Q: What is the target?

A: It is a GIY-YIG domain-containing protein from Candidatus Nealsonbacteria bacterium CG02_land_8_20_14_3_00_37_10, possibly just one domain of it. The site is a polar patch of helix and loop. All structures here are computed, and every statement about binding rests on a prediction, not a measurement.

Q: The binder is an antibody Fv, numbered sequentially along each chain.

Target sequence: MTNWYNFSEDLNLVPSTEGVYLLADTYHNVAYAGRADDLRKRLSEHPDPQNSCLRRKNIEYFAFEENSNSESRETELIDKYDPECNRT

Starting design: VH: EVQLVESGGGLVQPGGSLRLSCAASGFTFSSYSMNWVRQAPGKGLEWVSYISRESGLTYYADSVKGRFTISRDNAKNSLYLQMNSLRAEDTAVYYCARIMPSSSWILSILTLDYWGQGTLVTVSS VL: DIVMTQSPLSLPVTPGEPASISCRSSQSLYSSNLGNELDWYLQKPGQSPQLLIYLDSKRASGVPDRFSGSGSGTDFTLKISRVEAEDVGVYYCMQYFDGYTFGQGTRLEIK

Computed backbone of the complex, before any changes:
Amino acid sequence: MTNWYNFSEDLNLVPSTEGVYLLADTYHNVAYAGRADDLRKRLSEHPDPQNSCLRRKNIEYFAFEENSNSESRETELIDKYDPECNRT
Amino acid sequence: EVQLVESGGGLVQPGGSLRLSCAASGFTFSSYSMNWVRQAPGKGLEWVSYISRESGLTYYADSVKGRFTISRDNAKNSLYLQMNSLRAEDTAVYYCARIMPSSSWILSILTLDYWGQGTLVTVSS
Amino acid sequence: DIVMTQSPLSLPVTPGEPASISCRSSQSLYSSNLGNELDWYLQKPGQSPQLLIYLDSKRASGVPDRFSGSGSGTDFTLKISRVEAEDVGVYYCMQYFDGYTFGQGTRLEIK
Repeated sequence: MTNWYNFSEDLNLVPSTEGVYLLADTYHNVAYAGRADDLRKRLSEHPDPQNSCLRRKNIEYFAFEENSNSESRETELIDKYDPECNRT
Repeated sequence: EVQLVESGGGLVQPGGSLRLSCAASGFTFSSYSMNWVRQAPGKGLEWVSYISRESGLTYYADSVKGRFTISRDNAKNSLYLQMNSLRAEDTAVYYCARIMPSSSWILSILTLDYWGQGTLVTVSS
Repeated sequence: DIVMTQSPLSLPVTPGEPASISCRSSQSLYSSNLGNELDWYLQKPGQSPQLLIYLDSKRASGVPDRFSGSGSGTDFTLKISRVEAEDVGVYYCMQYFDGYTFGQGTRLEIK
């Protein structure tokens, strides 16, 4: 897992590879853990209209990890952080 | 000029299928998230489905989950709605609509700034 | 689920007179980043909906300044300072604070 990056300045550094990511609020509290087949595409898109929890959390930071076993790794991150926005 | 043109509507039996298309022009289609919204005859507006710009993220209203599939082909500037297991309550004019662009990743404005002209789907025996 | 309730459902207006349309949400639509996550749309007779007001009070491009929106968390008002014949149609509020929900619509008619 990388250090925290700010969404406003850092999306070009994200590789177009499979992996996992964390989303955090302005205080670096982890609000969501996810996986993507393409980290750059996923992190560069706007929050979806159905994830109202993320819309409420003032998400400002992300961290990521390239990982070809992203489904298993996502489960580990959800277990570790128990993020509010993963509970639906 | 931004244009969205729906097609593929028609009369279909209950349990049948239709595929709707929305042709986009006058803007960079791949830069915009898209929605389908429907309006039953003489009724109000109901959101149906959402698709992200390029990541394949999709969402559906509970009333259509498992029966409808939203997709897009950015090379063809086209949005699609595959409708299966159609029911009488799916009878409506179907609009494609564009989400207003936002400068912020984290919290986007989800306003529907341009709508197509609509295509009528009638599900009747 | 957020329920959006409009009143009145039918609004006959004399041209040149003001009009006011109310929209009430079952929970607050306010966010600290955006403000009120509520839009107004107009559907003129025989046409598709068009954006009128977004984020409660911001006029969309090309919308005359006789249209204004205001509100507080759960109670929202669209005002037309002087109704013109071209303003006839159905006005919908919509929230996107949690999913998408439209109000049932207010039909504005010339009497």

How do they meet?

A: Heavy-chain CDR-H2 lies along target Lys41, Ser44, Glu45, Asp48 and Gln50. CDR-H3 reaches target Phe7, Pro47, Pro49, Arg55 and Glu60. The light chain meets target Ser52, Arg55, Arg56 and Asn58. This is the first working design, and each variant is built on and compared with the current one.

Q: What does heavy-chain Leu57Asp/Ser108Asp/Leu110Ala do?

A: It ranks lower. Originally, Leu57 rests against target Asp48, the Ser108 backbone hydrogen-bonds to target Arg55, and Leu110 lies on target Pro49 and Arg55. The variant cannot be placed reliably, so its contacts are unknown. An aspartate near Asp48 could be repelled, and alanine offers less packing surface, but neither effect is isolated.

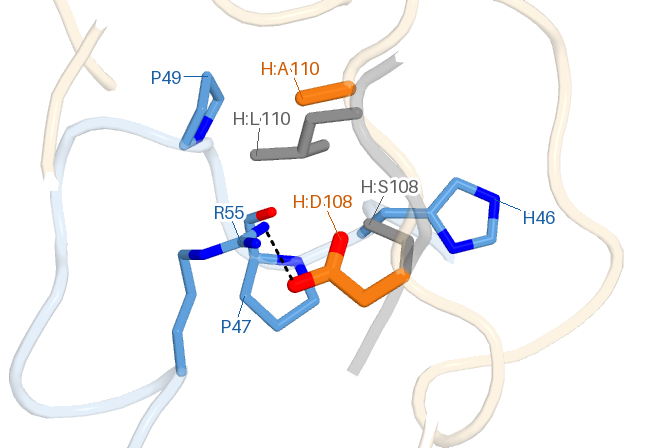
Heavy-chain Ser108Asp/Leu110Ala near target His46, Pro47, Pro49 and Arg55, with old side chains gray, new ones orange and target residues blue. Each close-up shows one of several predicted models, with close polar atoms joined by dashes; a bond that most other predictions lack is treated as absent in the text.

Q: And heavy-chain Glu54Asp/Ser108Asp?

A: Predicted affinity is lower, with no dependable binding geometry. In the working design, Glu54 touches target Lys41 and bonds through its backbone to target Glu45. The shorter aspartate might not reach the lysine. Ser108Asp appears in both variants so far, but never alone, so its share is uncertain.

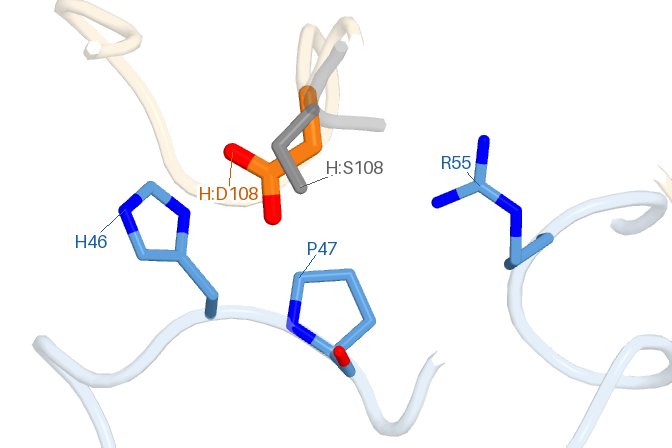
Heavy-chain Ser108Asp near target His46, Pro47 and Arg55.

Q: How does heavy-chain Arg53Lys/Leu57Lys/Leu110Glu fare?

A: The modelled interface deteriorates. Arg53 normally hydrogen-bonds to the backbone of target Ser44, and lysine may not reproduce that geometry. Both leucines trade nonpolar surface for charge, which is costly to bury. Without a trustworthy model of this complex, these remain possibilities.

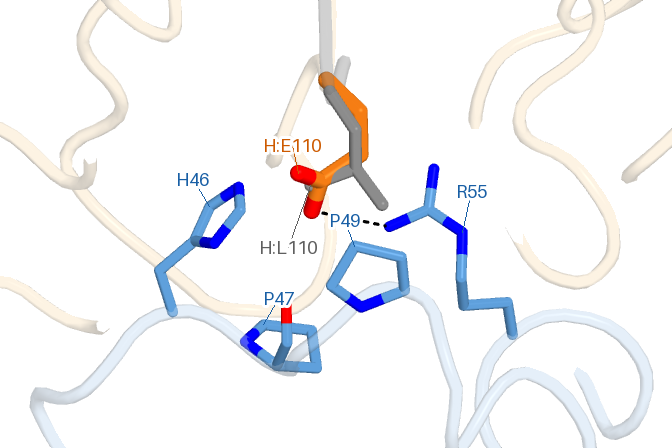
Heavy-chain Leu110Glu near target His46, Pro47, Pro49 and Arg55.

Q: What about heavy-chain Ser102Gly?

A: It is expected to hurt. Ser102, in CDR-H3, has no lasting contact with the target and the variant's placement is uncertain, so contacts offer no explanation. Glycine may make the loop too flexible.

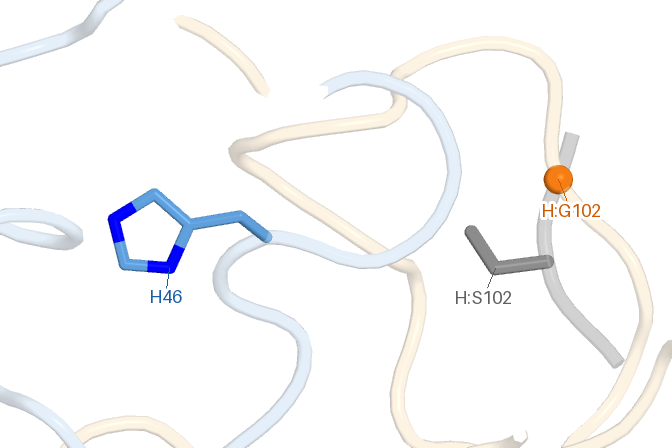
Heavy-chain Ser102Gly near target His46.

Q: What comes of heavy-chain Tyr59Asp/Ile106Val/Leu110Pro?

A: Predicted affinity is higher, and this becomes the working design. Tyr59 lay against target Asp48 and Gln50, whereas Asp59 hydrogen-bonds to Gln50, whose amide suits a carboxylate partner. Val106 gives up the isoleucine's contact with target Glu60. Pro110 keeps the packing on target Pro49 and Arg55 and may stiffen CDR-H3.

Elsewhere, heavy-chain Trp105 and Ser108 gain contact with target His46 and Pro47, respectively, and light-chain Ser31 with target Arg56. Light-chain Asn33 and Asp98 lose hydrogen bonds to target Asn58 and Ser52. The credit belongs to the substitutions as a group.

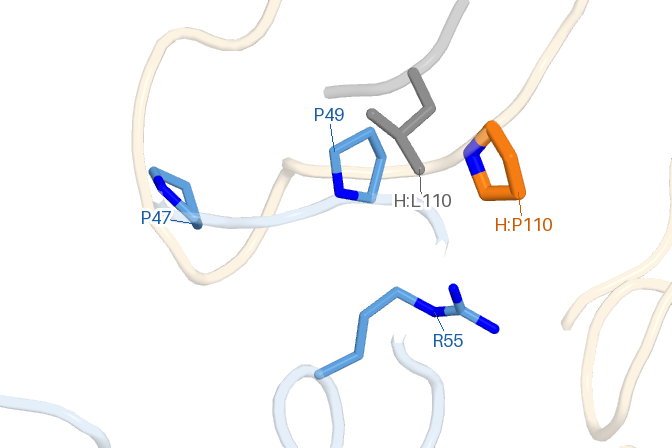
Heavy-chain Leu110Pro near target Pro47, Pro49 and Arg55.

Q: How does heavy-chain Arg53Val/Asp59Ser compare?

A: This variant ranks lower and settles into no clear position. A valine side chain cannot make the arginine's hydrogen bond to the target Ser44 backbone, and serine may be too short to replace aspartate at target Gln50. Either could matter.

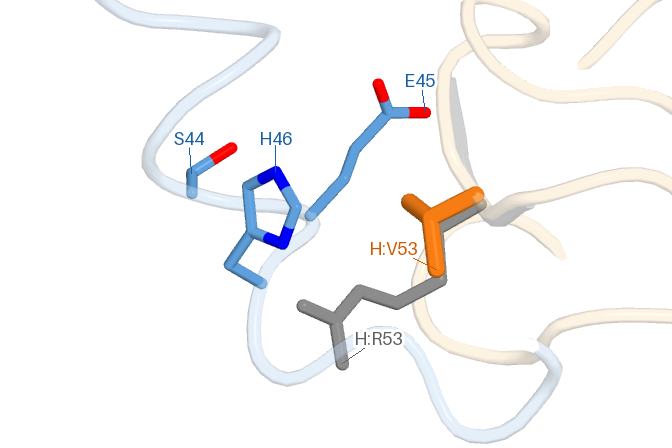
Heavy-chain Arg53Val near target Ser44, Glu45 and His46, with the variant overlaid on the earlier design's pose.

Q: What happens with light-chain Tyr96Trp/Asp98Pro?

A: The pair is predicted to destabilize the complex greatly. In the working design, Tyr96 bonds through its backbone to target Arg55, while Asp98 only grazes target Ser52. The variant's contacts cannot be read reliably, but a larger ring or a constraining proline could distort CDR-L3 and misalign that backbone.

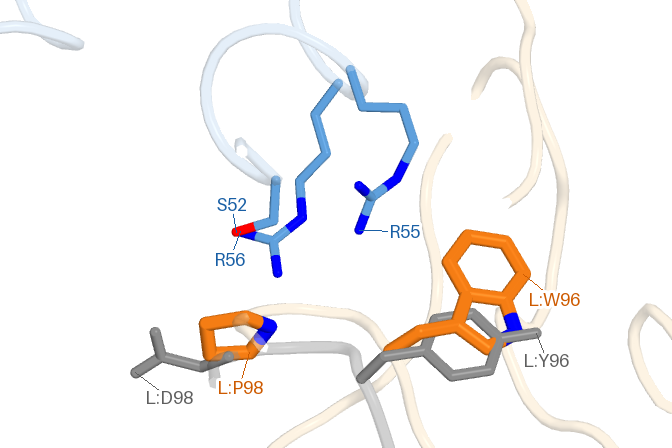
Light-chain Tyr96Trp/Asp98Pro near target Ser52, Arg55 and Arg56.

Q: And heavy-chain Trp105Phe?

A: The modelled interface improves, so Phe105 is carried forward. Tryptophan lay against target Phe7, His46, Pro47 and Ile59, while phenylalanine makes no consistent contact in this model. The contacts do not explain the gain, though a smaller ring might let the other loops seat more easily.

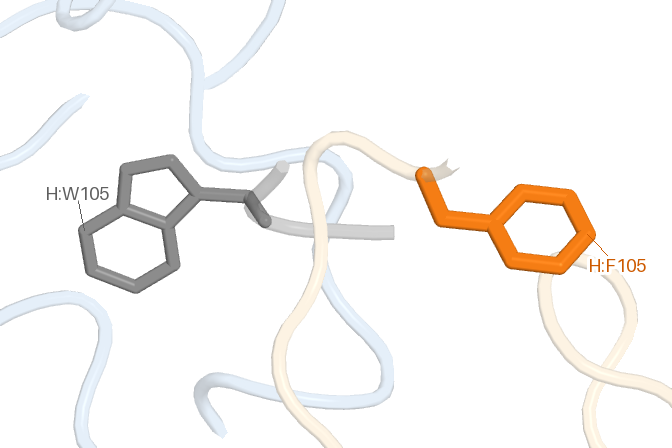
Heavy-chain Trp105Phe, with the earlier binder overlaid on the variant's pose and no target residue near enough to draw.

Q: What does heavy-chain Val106Ile do?

A: Restoring isoleucine is expected to hurt. Either residue merely brushes target Ile59, and heavy-chain Phe105 even gains contact with target Pro47, so the cause is not evident. Still, this single substitution shows that the predictions prefer valine in this background.

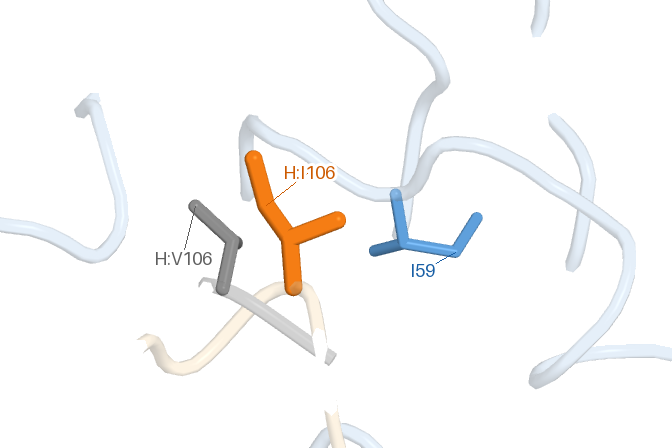
Heavy-chain Val106Ile near target Ile59.

Q: What about light-chain Asn33Ser/Tyr96His?

A: Predicted affinity is much lower, and no reliable arrangement emerges. In the working design's model, Asn33 hydrogen-bonds to the target Arg55 backbone and to Asn58, and rests on Arg56. Serine may be too short for that role. Histidine could also disturb the backbone bond from position 96 to Arg55.

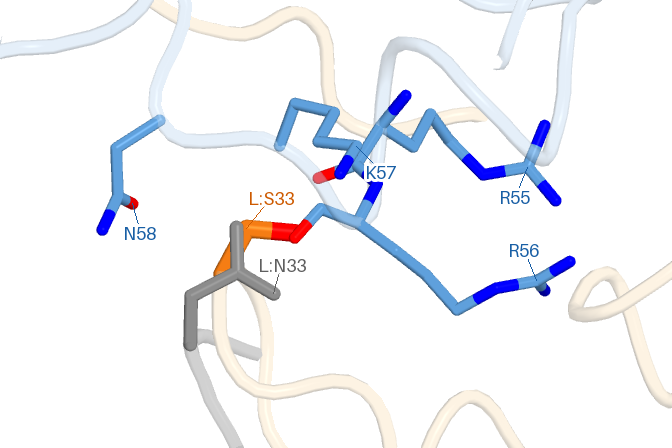
Light-chain Asn33Ser near target Arg55, Arg56, Lys57 and Asn58, with the variant overlaid on the earlier design's pose.

Q: How does light-chain Glu37Asp/Tyr100Gln fare?

A: It is predicted to stabilize the complex, and both substitutions join the working design. Asp37 preserves the salt bridge to target Arg55 with a shorter side chain. Gln100 keeps the hydrogen bond to target Gln50 without the tyrosine's packing. Heavy-chain Tyr50 and Phe105 gain contact with target Pro49 and Pro47, respectively. Trimming bulk while keeping the polar partners may allow a closer fit, though the two effects cannot be separated.

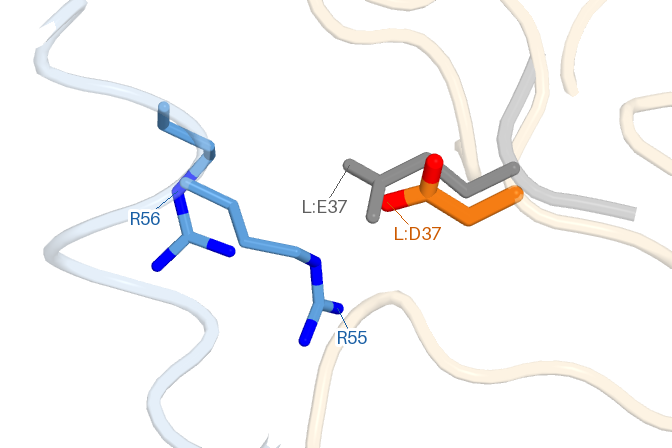
Light-chain Glu37Asp near target Arg55 and Arg56.

Q: And heavy-chain Asp59Tyr/Phe105Trp?

A: With these starting residues restored, the variant ranks far lower. Tyr59 still touches target Gln50 but hydrogen-bonds to Asp48 instead. Trp105 extends the phenylalanine's contact with target Phe7 and Pro47 to His46, Leu54 and Ile59, and heavy-chain Ile109 reaches target Arg55. However, light-chain Asn33 loses its bond to the Arg55 backbone. The larger rings may gain local contact at the expense of the overall fit, consistent with the earlier Trp105Phe result.

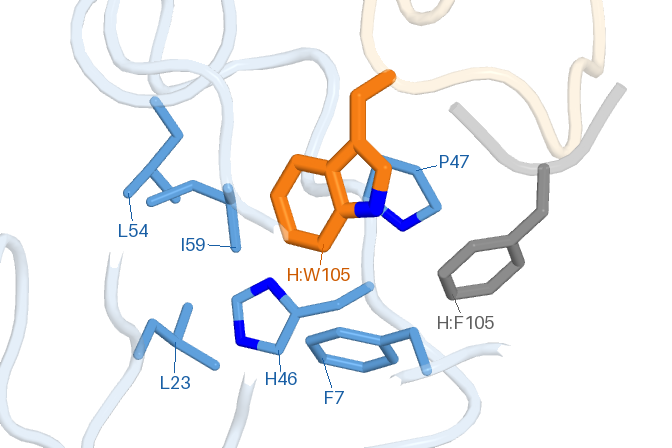
Heavy-chain Phe105Trp near target Phe7, Leu23, His46, Pro47, Leu54 and Ile59, with the earlier binder overlaid on the variant's pose.

Q: What is the effect of heavy-chain Leu57Val?

A: The modelled interface deteriorates sharply. Leucine spans target Arg42 and Asp48, while valine reaches only Asp48. Heavy-chain Gly56 also loses its backbone bond to Arg42, and heavy-chain Ser52 its packing against target Glu45. Leucine's length and nonpolar shape seem to help seat CDR-H2, which also fits the lower-ranked combinations containing aspartate or lysine here.

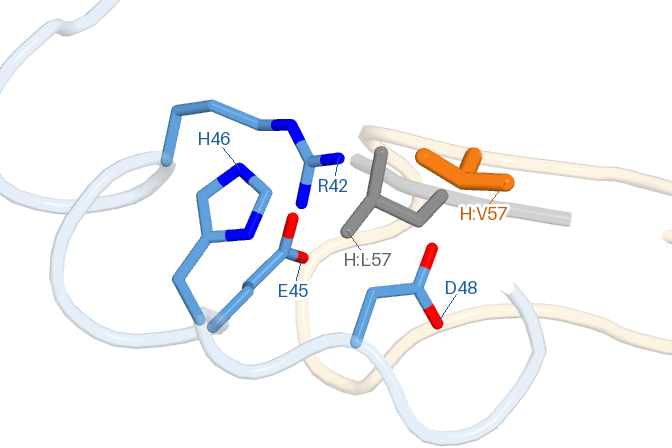
Heavy-chain Leu57Val near target Arg42, Glu45, His46 and Asp48.

Q: What about heavy-chain Tyr50Glu?

A: It is expected to hurt badly. Tyr50 hydrogen-bonds to target Asp48 and lies against Pro49 and Gln50. The variant has no convincing placement, but glutamate removes both ring and hydroxyl and would probably repel Asp48.

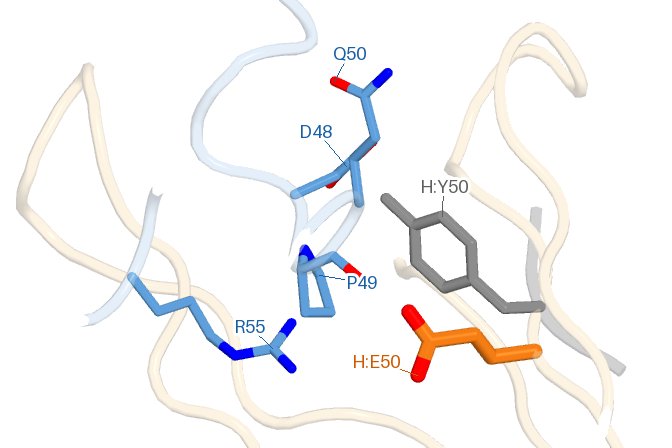
Heavy-chain Tyr50Glu near target Asp48, Pro49, Gln50 and Arg55.

Q: How does heavy-chain Ser33Leu/Pro110Val compare?

A: Predicted affinity is far lower, and the binding geometry is unresolved. Ser33, in CDR-H1, sits just within reach of target Pro49, so leucine may crowd it. Pro110 rests on target Arg55, and valine would release its constraint on the loop. Either may be responsible.

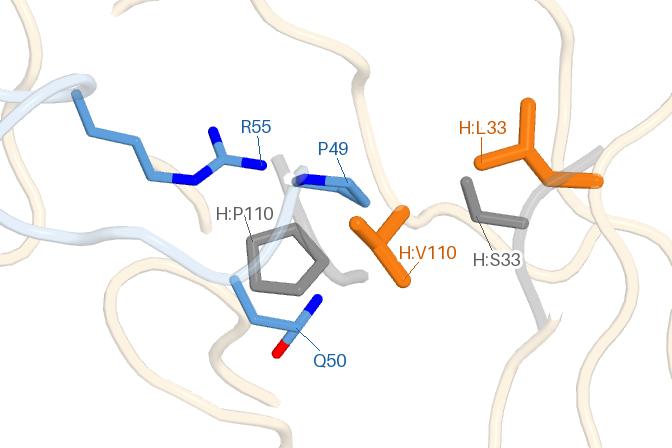
Heavy-chain Pro110Val/Ser33Leu near target Pro49, Gln50 and Arg55.

Q: And heavy-chain Ser52Asn with light-chain Phe97Gln?

A: Together they are predicted to destabilize the complex strongly. Heavy-chain Ser52 hydrogen-bonds to target Glu45, which asparagine hardly reaches, and heavy-chain Ser55 and Gly56 lose their backbone bonds to Glu45 too. Light-chain Gln97 still lies on target Arg56 and bonds to target Ser52, but lacks the phenylalanine's backbone bond to Arg56. Light-chain Asn33 also lets go of the target Arg55 backbone. Both ends of the interface appear to loosen, so neither substitution can be singled out.

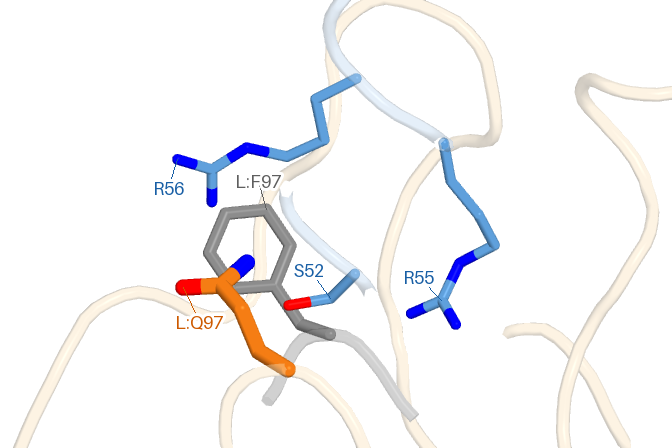
Light-chain Phe97Gln near target Ser52, Arg55 and Arg56.

Q: Which design ranks highest overall?

A: The one combining heavy-chain Tyr59Asp/Trp105Phe/Ile106Val/Leu110Pro with light-chain Glu37Asp/Tyr100Gln. It ranks far higher than the start, although its modelled interface is only moderately certain.

Final design: VH: EVQLVESGGGLVQPGGSLRLSCAASGFTFSSYSMNWVRQAPGKGLEWVSYISRESGLTDYADSVKGRFTISRDNAKNSLYLQMNSLRAEDTAVYYCARIMPSSSFVLSIPTLDYWGQGTLVTVSS VL: DIVMTQSPLSLPVTPGEPASISCRSSQSLYSSNLGNDLDWYLQKPGQSPQLLIYLDSKRASGVPDRFSGSGSGTDFTLKISRVEAEDVGVYYCMQYFDGQTFGQGTRLEIK

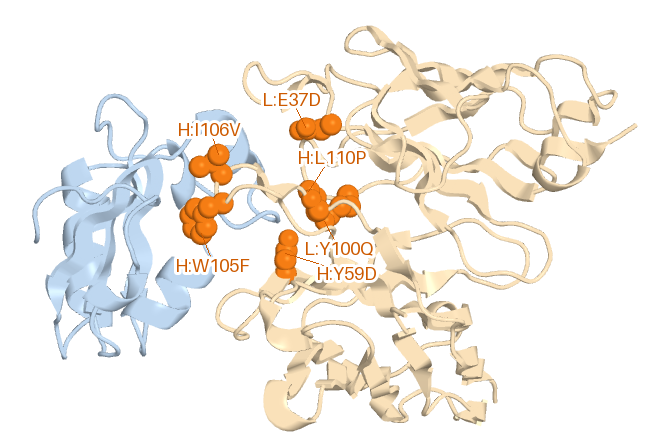
The whole final complex, with the target pale blue, the binder pale orange and side chains that differ from the start as orange spheres.

Q: What does this target want from a binder?

A: The predictions favor a close fit along target Arg42 to Gln50 and around Arg55 and Arg56. In the heavy chain, that means an aromatic hydrogen-bond donor, Tyr50, at target Asp48, and the full reach of Leu57 across Arg42 and Asp48. Phe105 suits target Phe7 and Pro47 better than tryptophan, and valine is preferred at 106. These preferences, and keeping Ser102, are supported by single substitutions.

Combined substitutions give less certain support for the rest. Small heavy-chain Ser52 and its neighboring backbone hold target Glu45, heavy-chain Arg53 reaches the target Ser44 backbone, and polar heavy-chain Asp59 and light-chain Gln100 share target Gln50. Target Arg55 takes a short acid, light-chain Asp37, with packing from heavy-chain Pro110. Hydrogen bonds from light-chain Asn33, Tyr96 and Phe97 secure the Arg55 and Arg56 region.

The predictions disfavor acid at heavy-chain position 50, shortening Leu57, glycine at 102, and enlarging side chains merely to touch more of the target.